# Fitting an antibody to the strands and loops of a DUF1036 protein

The surface this antibody covers is a patch of strands and neighbouring loops on a DUF1036 domain-containing protein from Mycobacteriales. It offers aromatic and aliphatic side chains, some charged and polar groups, and exposed backbone.

Target sequence: MPWLAFHNNYGLPVSVAVMQVDSDACGGEYGGWATHGWWNLNPGESKTAIWTKYDAAYYYAKASNGAWWGDVNGPRVYVNPYYRFDSCLLIGTSTWDVVKMRRVGVGSFLFNTHTVNLNP

Starting antibody Fv: VH: QVQLVQSGAEVKKPGASVKVSCKASGYTFTSHDIHWVRQAPGQGLEWMGRIDPDGGVTKYAPRLQDRVTMTRDTSTSTVYMELSSLRSEDTAVYYCARADHAGLGYWGQGTTVTVSS VL: DVVMTQSPLSLPVTLGQPASISCKSSQSLVLGFDHSLLNWFQQRPGQSPRRLIYWASRRVSGVPDRFSGSGSGTDFTLKISRVEAEDVGVYYCMQNLDHPFTFGQGTRLEIK

Predicted structure:
Amino acid sequence: MPWLAFHNNYGLPVSVAVMQVDSDACGGEYGGWATHGWWNLNPGESKTAIWTKYDAAYYYAKASNGAWWGDVNGPRVYVNPYYRFDSCLLIGTSTWDVVKMRRVGVGSFLFNTHTVNLNP
Amino acid sequence: QVQLVQSGAEVKKPGASVKVSCKASGYTFTSHDIHWVRQAPGQGLEWMGRIDPDGGVTKYAPRLQDRVTMTRDTSTSTVYMELSSLRSEDTAVYYCARADHAGLGYWGQGTTVTVSS
Amino acid sequence: DVVMTQSPLSLPVTLGQPASISCKSSQSLVLGFDHSLLNWFQQRPGQSPRRLIYWASRRVSGVPDRFSGSGSGTDFTLKISRVEAEDVGVYYCMQNLDHPFTFGQGTRLEIK
């Protein structure tokens, strides 16, 4: 049962958004991927974010000083910059910010939690 | 059916302000953003900004951000765009448009604003 | 800002003949993995813009099937398979991936 978790190794609070396959909630013209935010982590804190039966997910993280974690070559995804959100990949183009997410392999860890470390 | 009905034409002098209204009907007003796009005579289209009617949160084009204000009145299902410190270059047709999941799907009829001395 | 460049800017066409309009963006318009946030609008003389195509190739319900869009990433094309008199007007591409939303310069389609 793969879980994706995050650990804040950064000296400031970090907020994390994720994207995962979800054909039930986000099928058809919604693109097949669900988007969720935010998990807020204080320095040194870990949180379990999502469960997925698929072998990969995507994430973006930010801190108040402008630092961010993602991939400049990753997929562009909309996030709500101000509020908690649960949405789909192909929704929200008019109200939200575009971020570039990083792929993380989740299902490659058989039955354990995969933890992403958010480092300086 | 979705309708966006805008206020009538305006003639203004340089330095004045104009406030254009856009009344929405045929859908839940707070569920979709309203955008503003203008078109100077014989010119193309310029995006001005948008407002989320559910909280009044706005985003403006950087070129206009110090002169444009967008507001809404949920009791009348109406969005307003106000442009201050008008110049002759602001002469244009001003459109409101409702966003959907893919873009700007529904447009008002346009409001002509003429700025002349 | 994402710059949108259309060609040609003027397009005289004979009735019943095909027309093709190009639009290029200064950066990729891909959202997620394979959806390009590129729209095509038609503006008939004296009218508001009307959306024809979204996501580069998806026709809006009620738009005639002689209109088709293609392309991905940065290069896009609008085609009209057989131009009719009612197609006269200005055609704009627009990106809605990132703020500010930006339009191409417009292509004026005329019957010659």

The structures and binding effects described here are inferred by computation, not observed in experiments. Numbering is sequential along each chain. Antibody residues carry VH or VL, and residues without a prefix belong to the target.

At the start, VL covers the strand bearing R76 and Y78 and reaches the loop residues E29 and L90, while VH meets the loop at T95. Each candidate is made from the baseline, the best design so far, and compared with it.

## The VH edge near T95

What happens when CDR-H2 takes VH D52->E and VH D54->R together? The pair is predicted to improve binding and enters the baseline. Neither aspartate had a steady target contact. The longer glutamate just grazes T95, and the arginine finds no lasting partner. These contacts hardly explain the gain, and neither replacement can be credited alone.

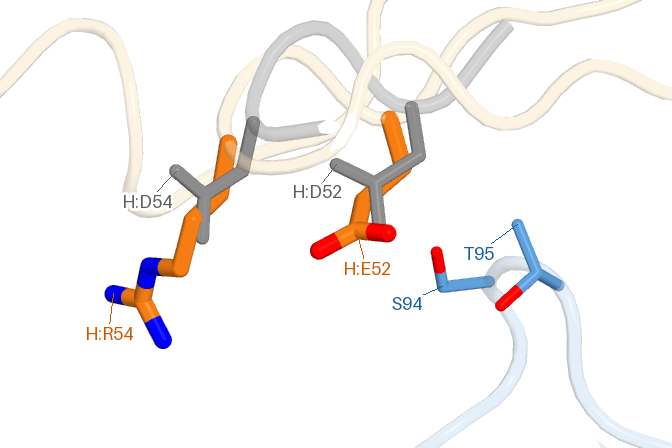
VH D52->E and VH D54->R near S94 and T95, with old side chains in gray, new ones in orange and target residues in blue. In every panel, a dashed line is a polar contact in that particular model; the text counts only contacts that most of the models share.

## Around L90 and I91

How does VL H35->L, in CDR-L1, fare? It comes out behind in the prediction. Leucine rests against L90 as histidine did, but VL W55 loses its own contact with L90, and VL R58 loses its salt bridge to E29. The flat, polar histidine may help arrange its neighbours in a way that leucine cannot.

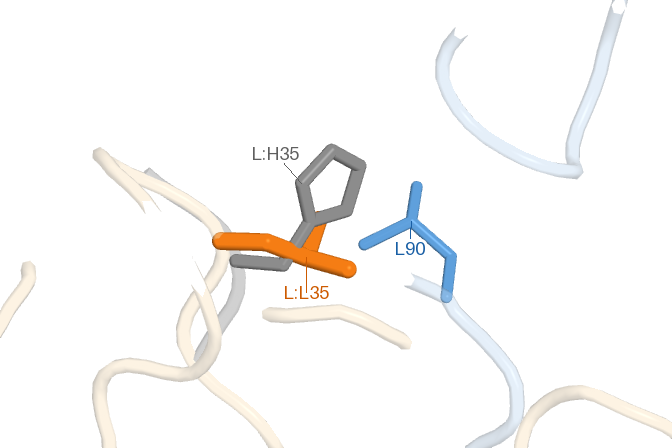
VL H35->L beside target L90.

What does the larger ring of VH H101->Y do in CDR-H3? Predicted affinity decreases, so histidine stays. Histidine formed a hydrogen bond with E29, whereas tyrosine lies against I91. The nonpolar contact apparently does not repay the loss of a polar partner for the target's carboxylate.

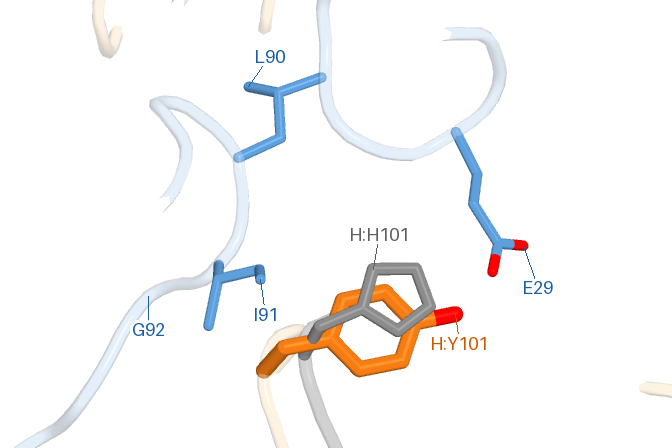
VH H101->Y with target E29, L90 and I91.

And a ring in place of leucine, with VL L31->F in CDR-L1? This is predicted to impair binding. Leucine nestled against R76, Y78 and L90, and phenylalanine extends that reach to V77, L89 and V98. The VL S28 backbone gains a hydrogen bond to R76, but the VL L97 backbone loses its bond to Y78. The added bulk may shift how VL sits along the strand, so touching more residues need not mean fitting better.

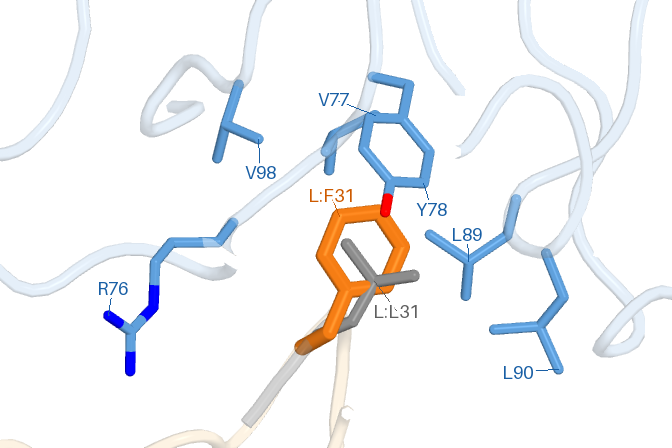
VL L31->F among target R76, V77, Y78, L89, L90 and V98.

## The loops bearing Y82, Y83, S94 and T95

Back in CDR-H2, what follows from VH V57->H? Predicted affinity increases, and this candidate becomes the baseline. Valine only brushed Y83, while histidine settles against Y82. VH R50 gains a hydrogen bond to Y82, and VH D33 now touches T95 and bonds to its backbone. Although VH H101 and VL Y54 lose hydrogen bonds to E29, a ring that can meet the tyrosine plausibly seats VH better on these loops.

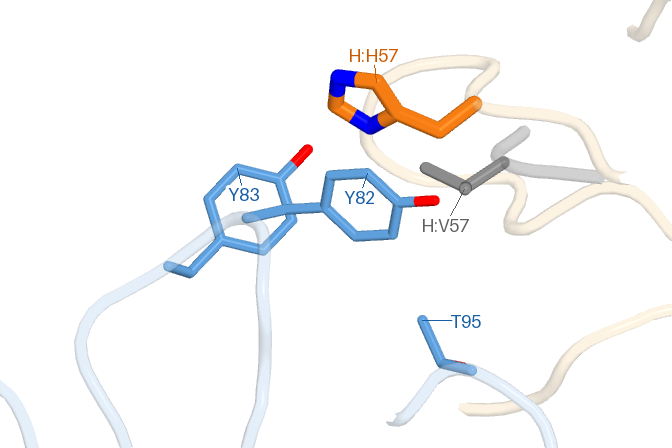
VH V57->H with target Y82, Y83 and T95.

Does removing a charge nearby, with VH R54->M, matter? The prediction is about level, and the baseline stands. In this baseline the arginine lies against Y83, whereas methionine makes no steady contact. Hydrogen bonds from VH D33 to S94 and the T95 backbone also go, as does that from VH R50 to the S94 backbone. The contacts do not explain why this costs so little.

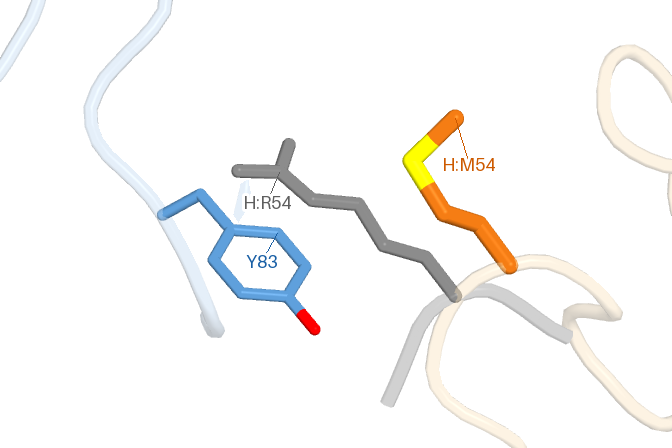
VH R54->M beside target Y83.

What about an aromatic side chain there, VH R54->W? Predicted affinity is essentially unchanged, so arginine remains. Tryptophan keeps the contact with Y83, whose hydrogen bond passes from VH E52 to VH H57. With methionine and tryptophan both tolerated, a positive charge seems unnecessary here.

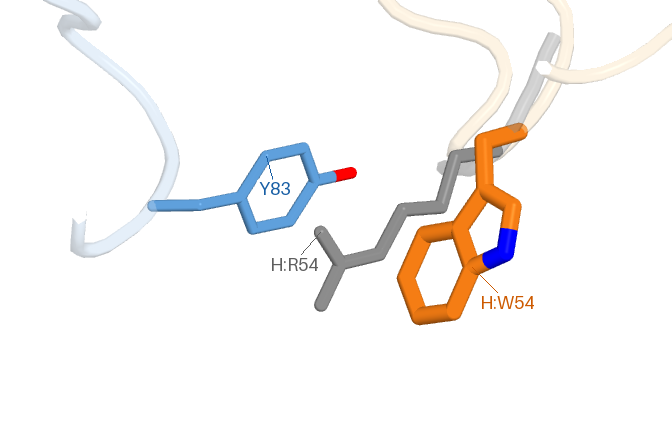
VH R54->W beside target Y83.

How does CDR-H1 respond to VH H35->N? The candidate comes out about even in the prediction and is not kept. Histidine sat against S94, which the smaller asparagine only skims. That contact probably contributes little.

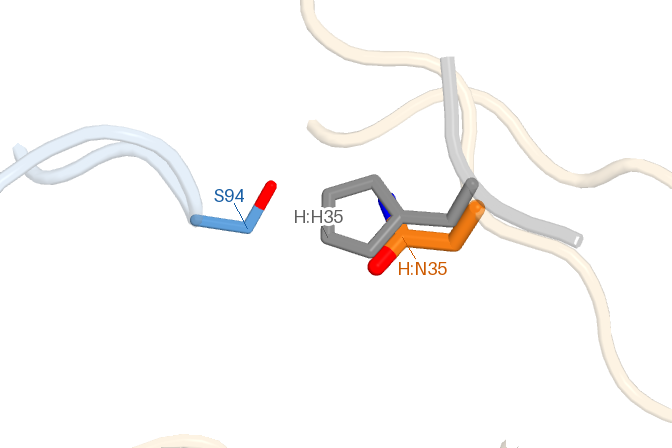
VH H35->N beside target S94.

What if the CDR-H2 backbone is constrained by VH G55->P? The replacement is predicted to impair binding. The glycine backbone formed a hydrogen bond with Y83, which proline scarcely reaches. Bonds from VH D33 to the T95 backbone, VH R50 to Y82 and VH E52 to Y83 also vanish, although VH H101 and VL Y54 regain theirs to E29. Proline lacks an amide hydrogen and restricts backbone angles, and either property could unsettle this loop.

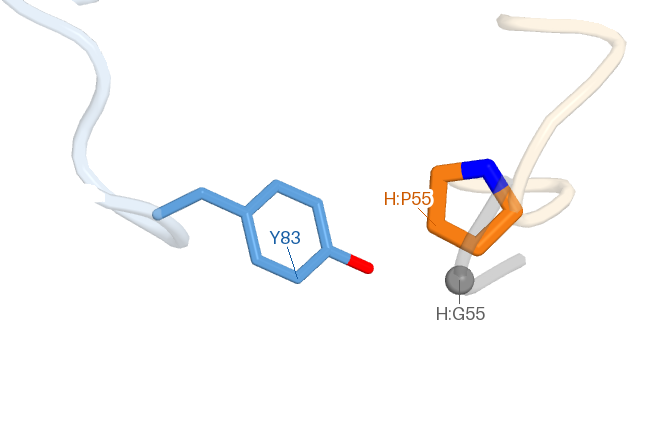
VH G55->P beside target Y83.

What comes of trading charge for a ring in the same CDR, with VH R50->F? Predicted binding holds about steady, and the baseline keeps its arginine. That side chain leaned on T95 and formed hydrogen bonds with Y82 and the backbone of S94 and T95. Phenylalanine retains only the contact with T95, which VL H99 now touches too. Nonpolar contact may be offsetting the lost bonds.

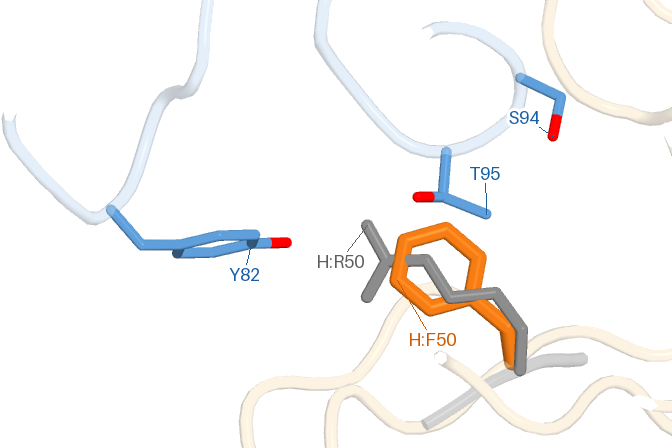
VH R50->F with target Y82, S94 and T95.

And if VL F101->G removes a whole side chain from CDR-L3? The prediction hardly moves, and the replacement is not carried forward. The ring had only a glancing contact with S94, and glycine has no steady one. VL L97 shifts its side-chain contact from R76 to Y78, while hydrogen bonds from the VL N96 backbone to Y78 and from VH E52 to Y83 are lost. The ring appears peripheral to the interface.

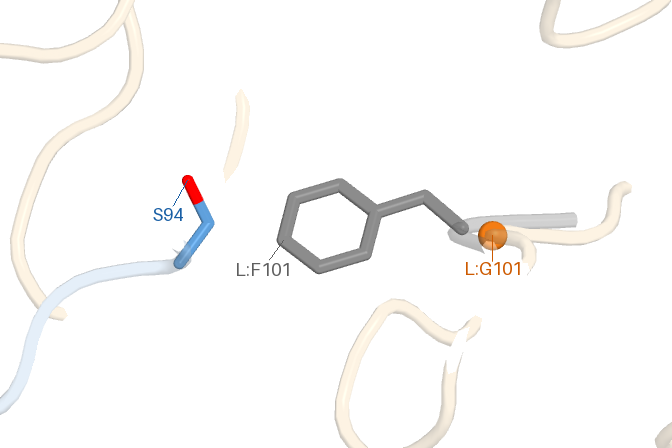
VL F101->G beside target S94.

## Between E29 and L90

What does shrinking a CDR-L2 side chain, with VL W55->V, bring? It comes out ahead in the prediction and joins the baseline. Tryptophan lay against E29 and L90. Valine has no steady target contact, and VL R58 loses its salt bridge to E29. However, VH H101 now forms a hydrogen bond with E29 and fits against Y30 and I91. A reasonable inference is that the bulky indole kept CDR-H3 from settling onto these loops.

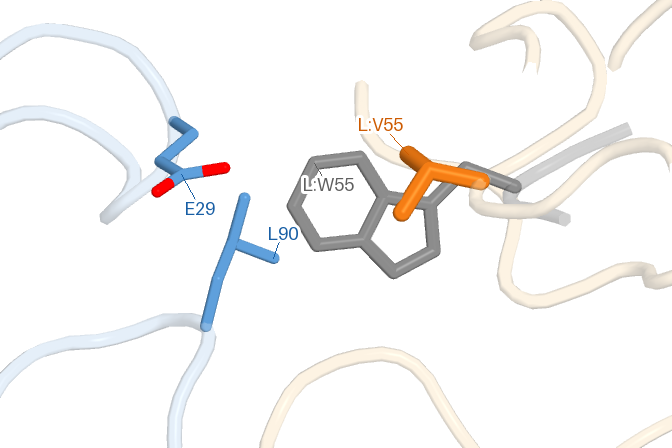
VL W55->V with target E29 and L90.

How does CDR-L1 take VL L31->W together with VL H35->W? Predicted affinity decreases sharply. VL W31 keeps leucine's contacts with R76, V77, Y78 and L89, exchanges L90 for V98, and bonds to the L89 backbone. VL W35 touches G31 as well as L90. Meanwhile VL L37 leaves Y78, and hydrogen bonds from the VH H101 backbone to T93 and from VL R58 to the E29 backbone disappear. The large rings may wedge other loops away, though their separate effects are unknown.

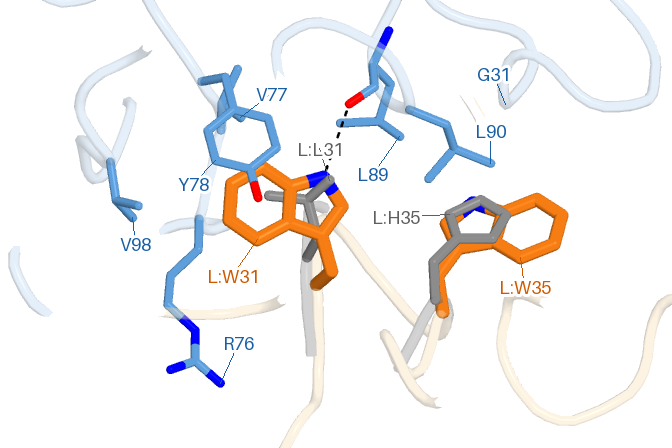
VL L31->W and VL H35->W with target G31, R76, Y78, L89, L90 and V98.

What about changing only the second of those positions, with VL H35->I? This candidate falls behind in the prediction. Isoleucine keeps histidine's contact with L90 and adds G31, while VL V55 reaches L90 and VL F101 meets S94. Yet VL L31 loses V77, and VL R58 loses its bond to the E29 backbone. As with leucine here, a link between VL R58 and E29 breaks, suggesting that histidine helps support it.

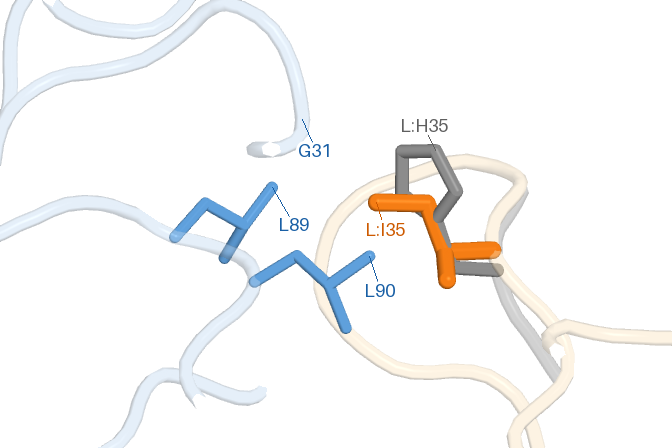
VL H35->I with target G31, L89 and L90.

## The strand face around W33, Y58 and R76

What results from combining VL F33->K in CDR-L1 with VL L97->I in CDR-L3? The pair is predicted to impair binding greatly. Phenylalanine sat among M19, W33, Y58 and P75, whereas lysine keeps only W33 and Y58, with a hydrogen bond to the latter. VL I97 still touches R76 but lacks the backbone bond to Y78. VH H101 loses E29 and Y30, and VH H35 loses S94, though VH E52 gains contact with Y83. A charge in a hydrophobic patch is a plausible cause, but neither replacement was tried alone.

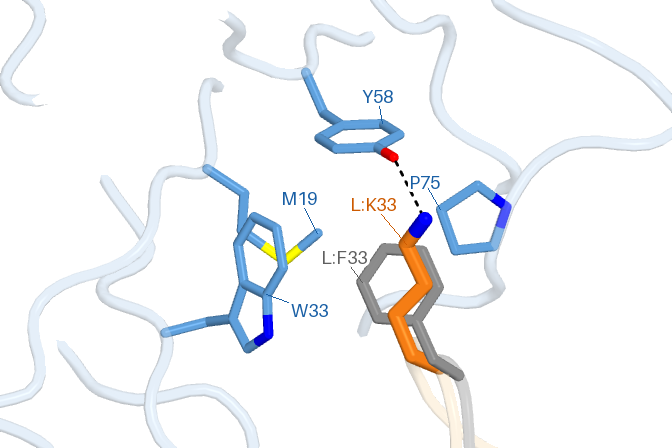
VL F33->K among target M19, W33, Y58 and P75.

## The tyrosines Y82 and Y83

How do VH G55->S and VH H57->F fare together in CDR-H2? Predicted affinity decreases, and the baseline stands. Serine loses glycine's backbone bond to Y83, and phenylalanine rests on Y83 where histidine rested on Y82. Hydrogen bonds from VH D33 to T95 and VH R50 to Y82 go, and VH E52 leaves T95, while VL F101 gains S94. Reduced flexibility, the loss of a polar ring, or both could be responsible.

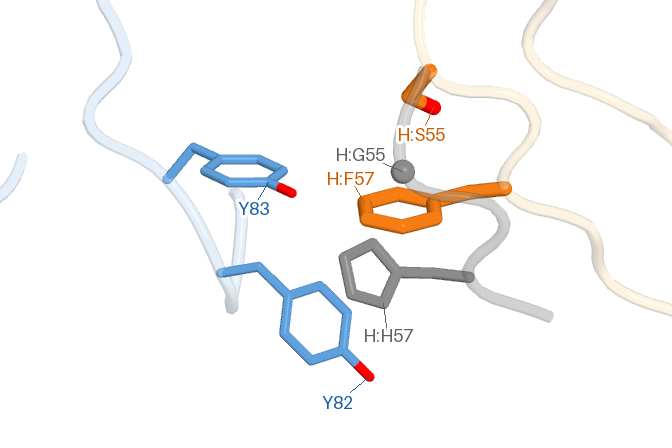
VH G55->S and VH H57->F with target Y82 and Y83.

## The whole interface

The best design of the series carries VH D52->E, VH D54->R, VH V57->H and VL W55->V. It comes out far ahead of the start in the prediction, and its interface is modelled with confidence.

Its sequence: VH: QVQLVQSGAEVKKPGASVKVSCKASGYTFTSHDIHWVRQAPGQGLEWMGRIEPRGGHTKYAPRLQDRVTMTRDTSTSTVYMELSSLRSEDTAVYYCARADHAGLGYWGQGTTVTVSS VL: DVVMTQSPLSLPVTLGQPASISCKSSQSLVLGFDHSLLNWFQQRPGQSPRRLIYVASRRVSGVPDRFSGSGSGTDFTLKISRVEAEDVGVYYCMQNLDHPFTFGQGTRLEIK

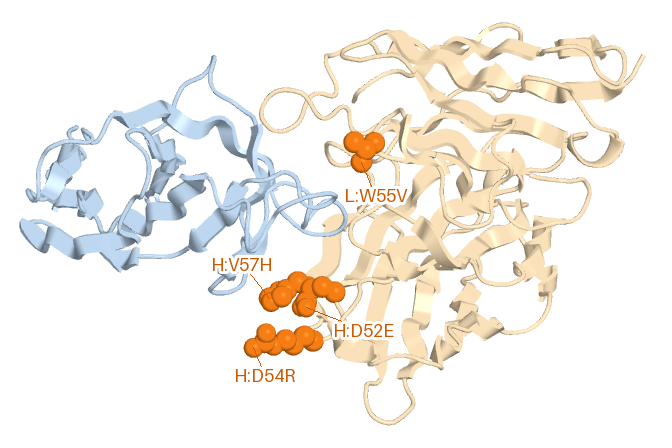
The whole final complex, with the target in pale blue, the antibody in pale orange and side chains that differ from the start as orange spheres.

So what does this target want from a binder? Along the strands, the predictions favor backbone hydrogen bonds from CDR-L1 and CDR-L3 to R76 and Y78, with a medium-sized aliphatic side chain at VL L31. They probably also favor a hydrophobic ring at VL F33, though that evidence comes from a paired replacement.

On the loops, they favor histidines, compact rings that can both lie flat against a neighbour and form hydrogen bonds: VL H35 at L90, VH H57 at Y82, and VH H101 among E29, Y30 and I91. They also favor glycine at VH 55, the smaller valine over tryptophan at VL 55, and VH E52 with VH R54 over the aspartate pair. VH H35, VH R50, VH R54 and VL F101 tolerate the replacements tried.

The predictions argue against adding bulk at VL 31 or VH 101, putting aliphatic side chains at VL 35, stiffening the backbone at VH 55 and, tentatively, placing a charge at VL 33. On this surface, they favor side chains that leave the neighbouring loops room to make their own contacts.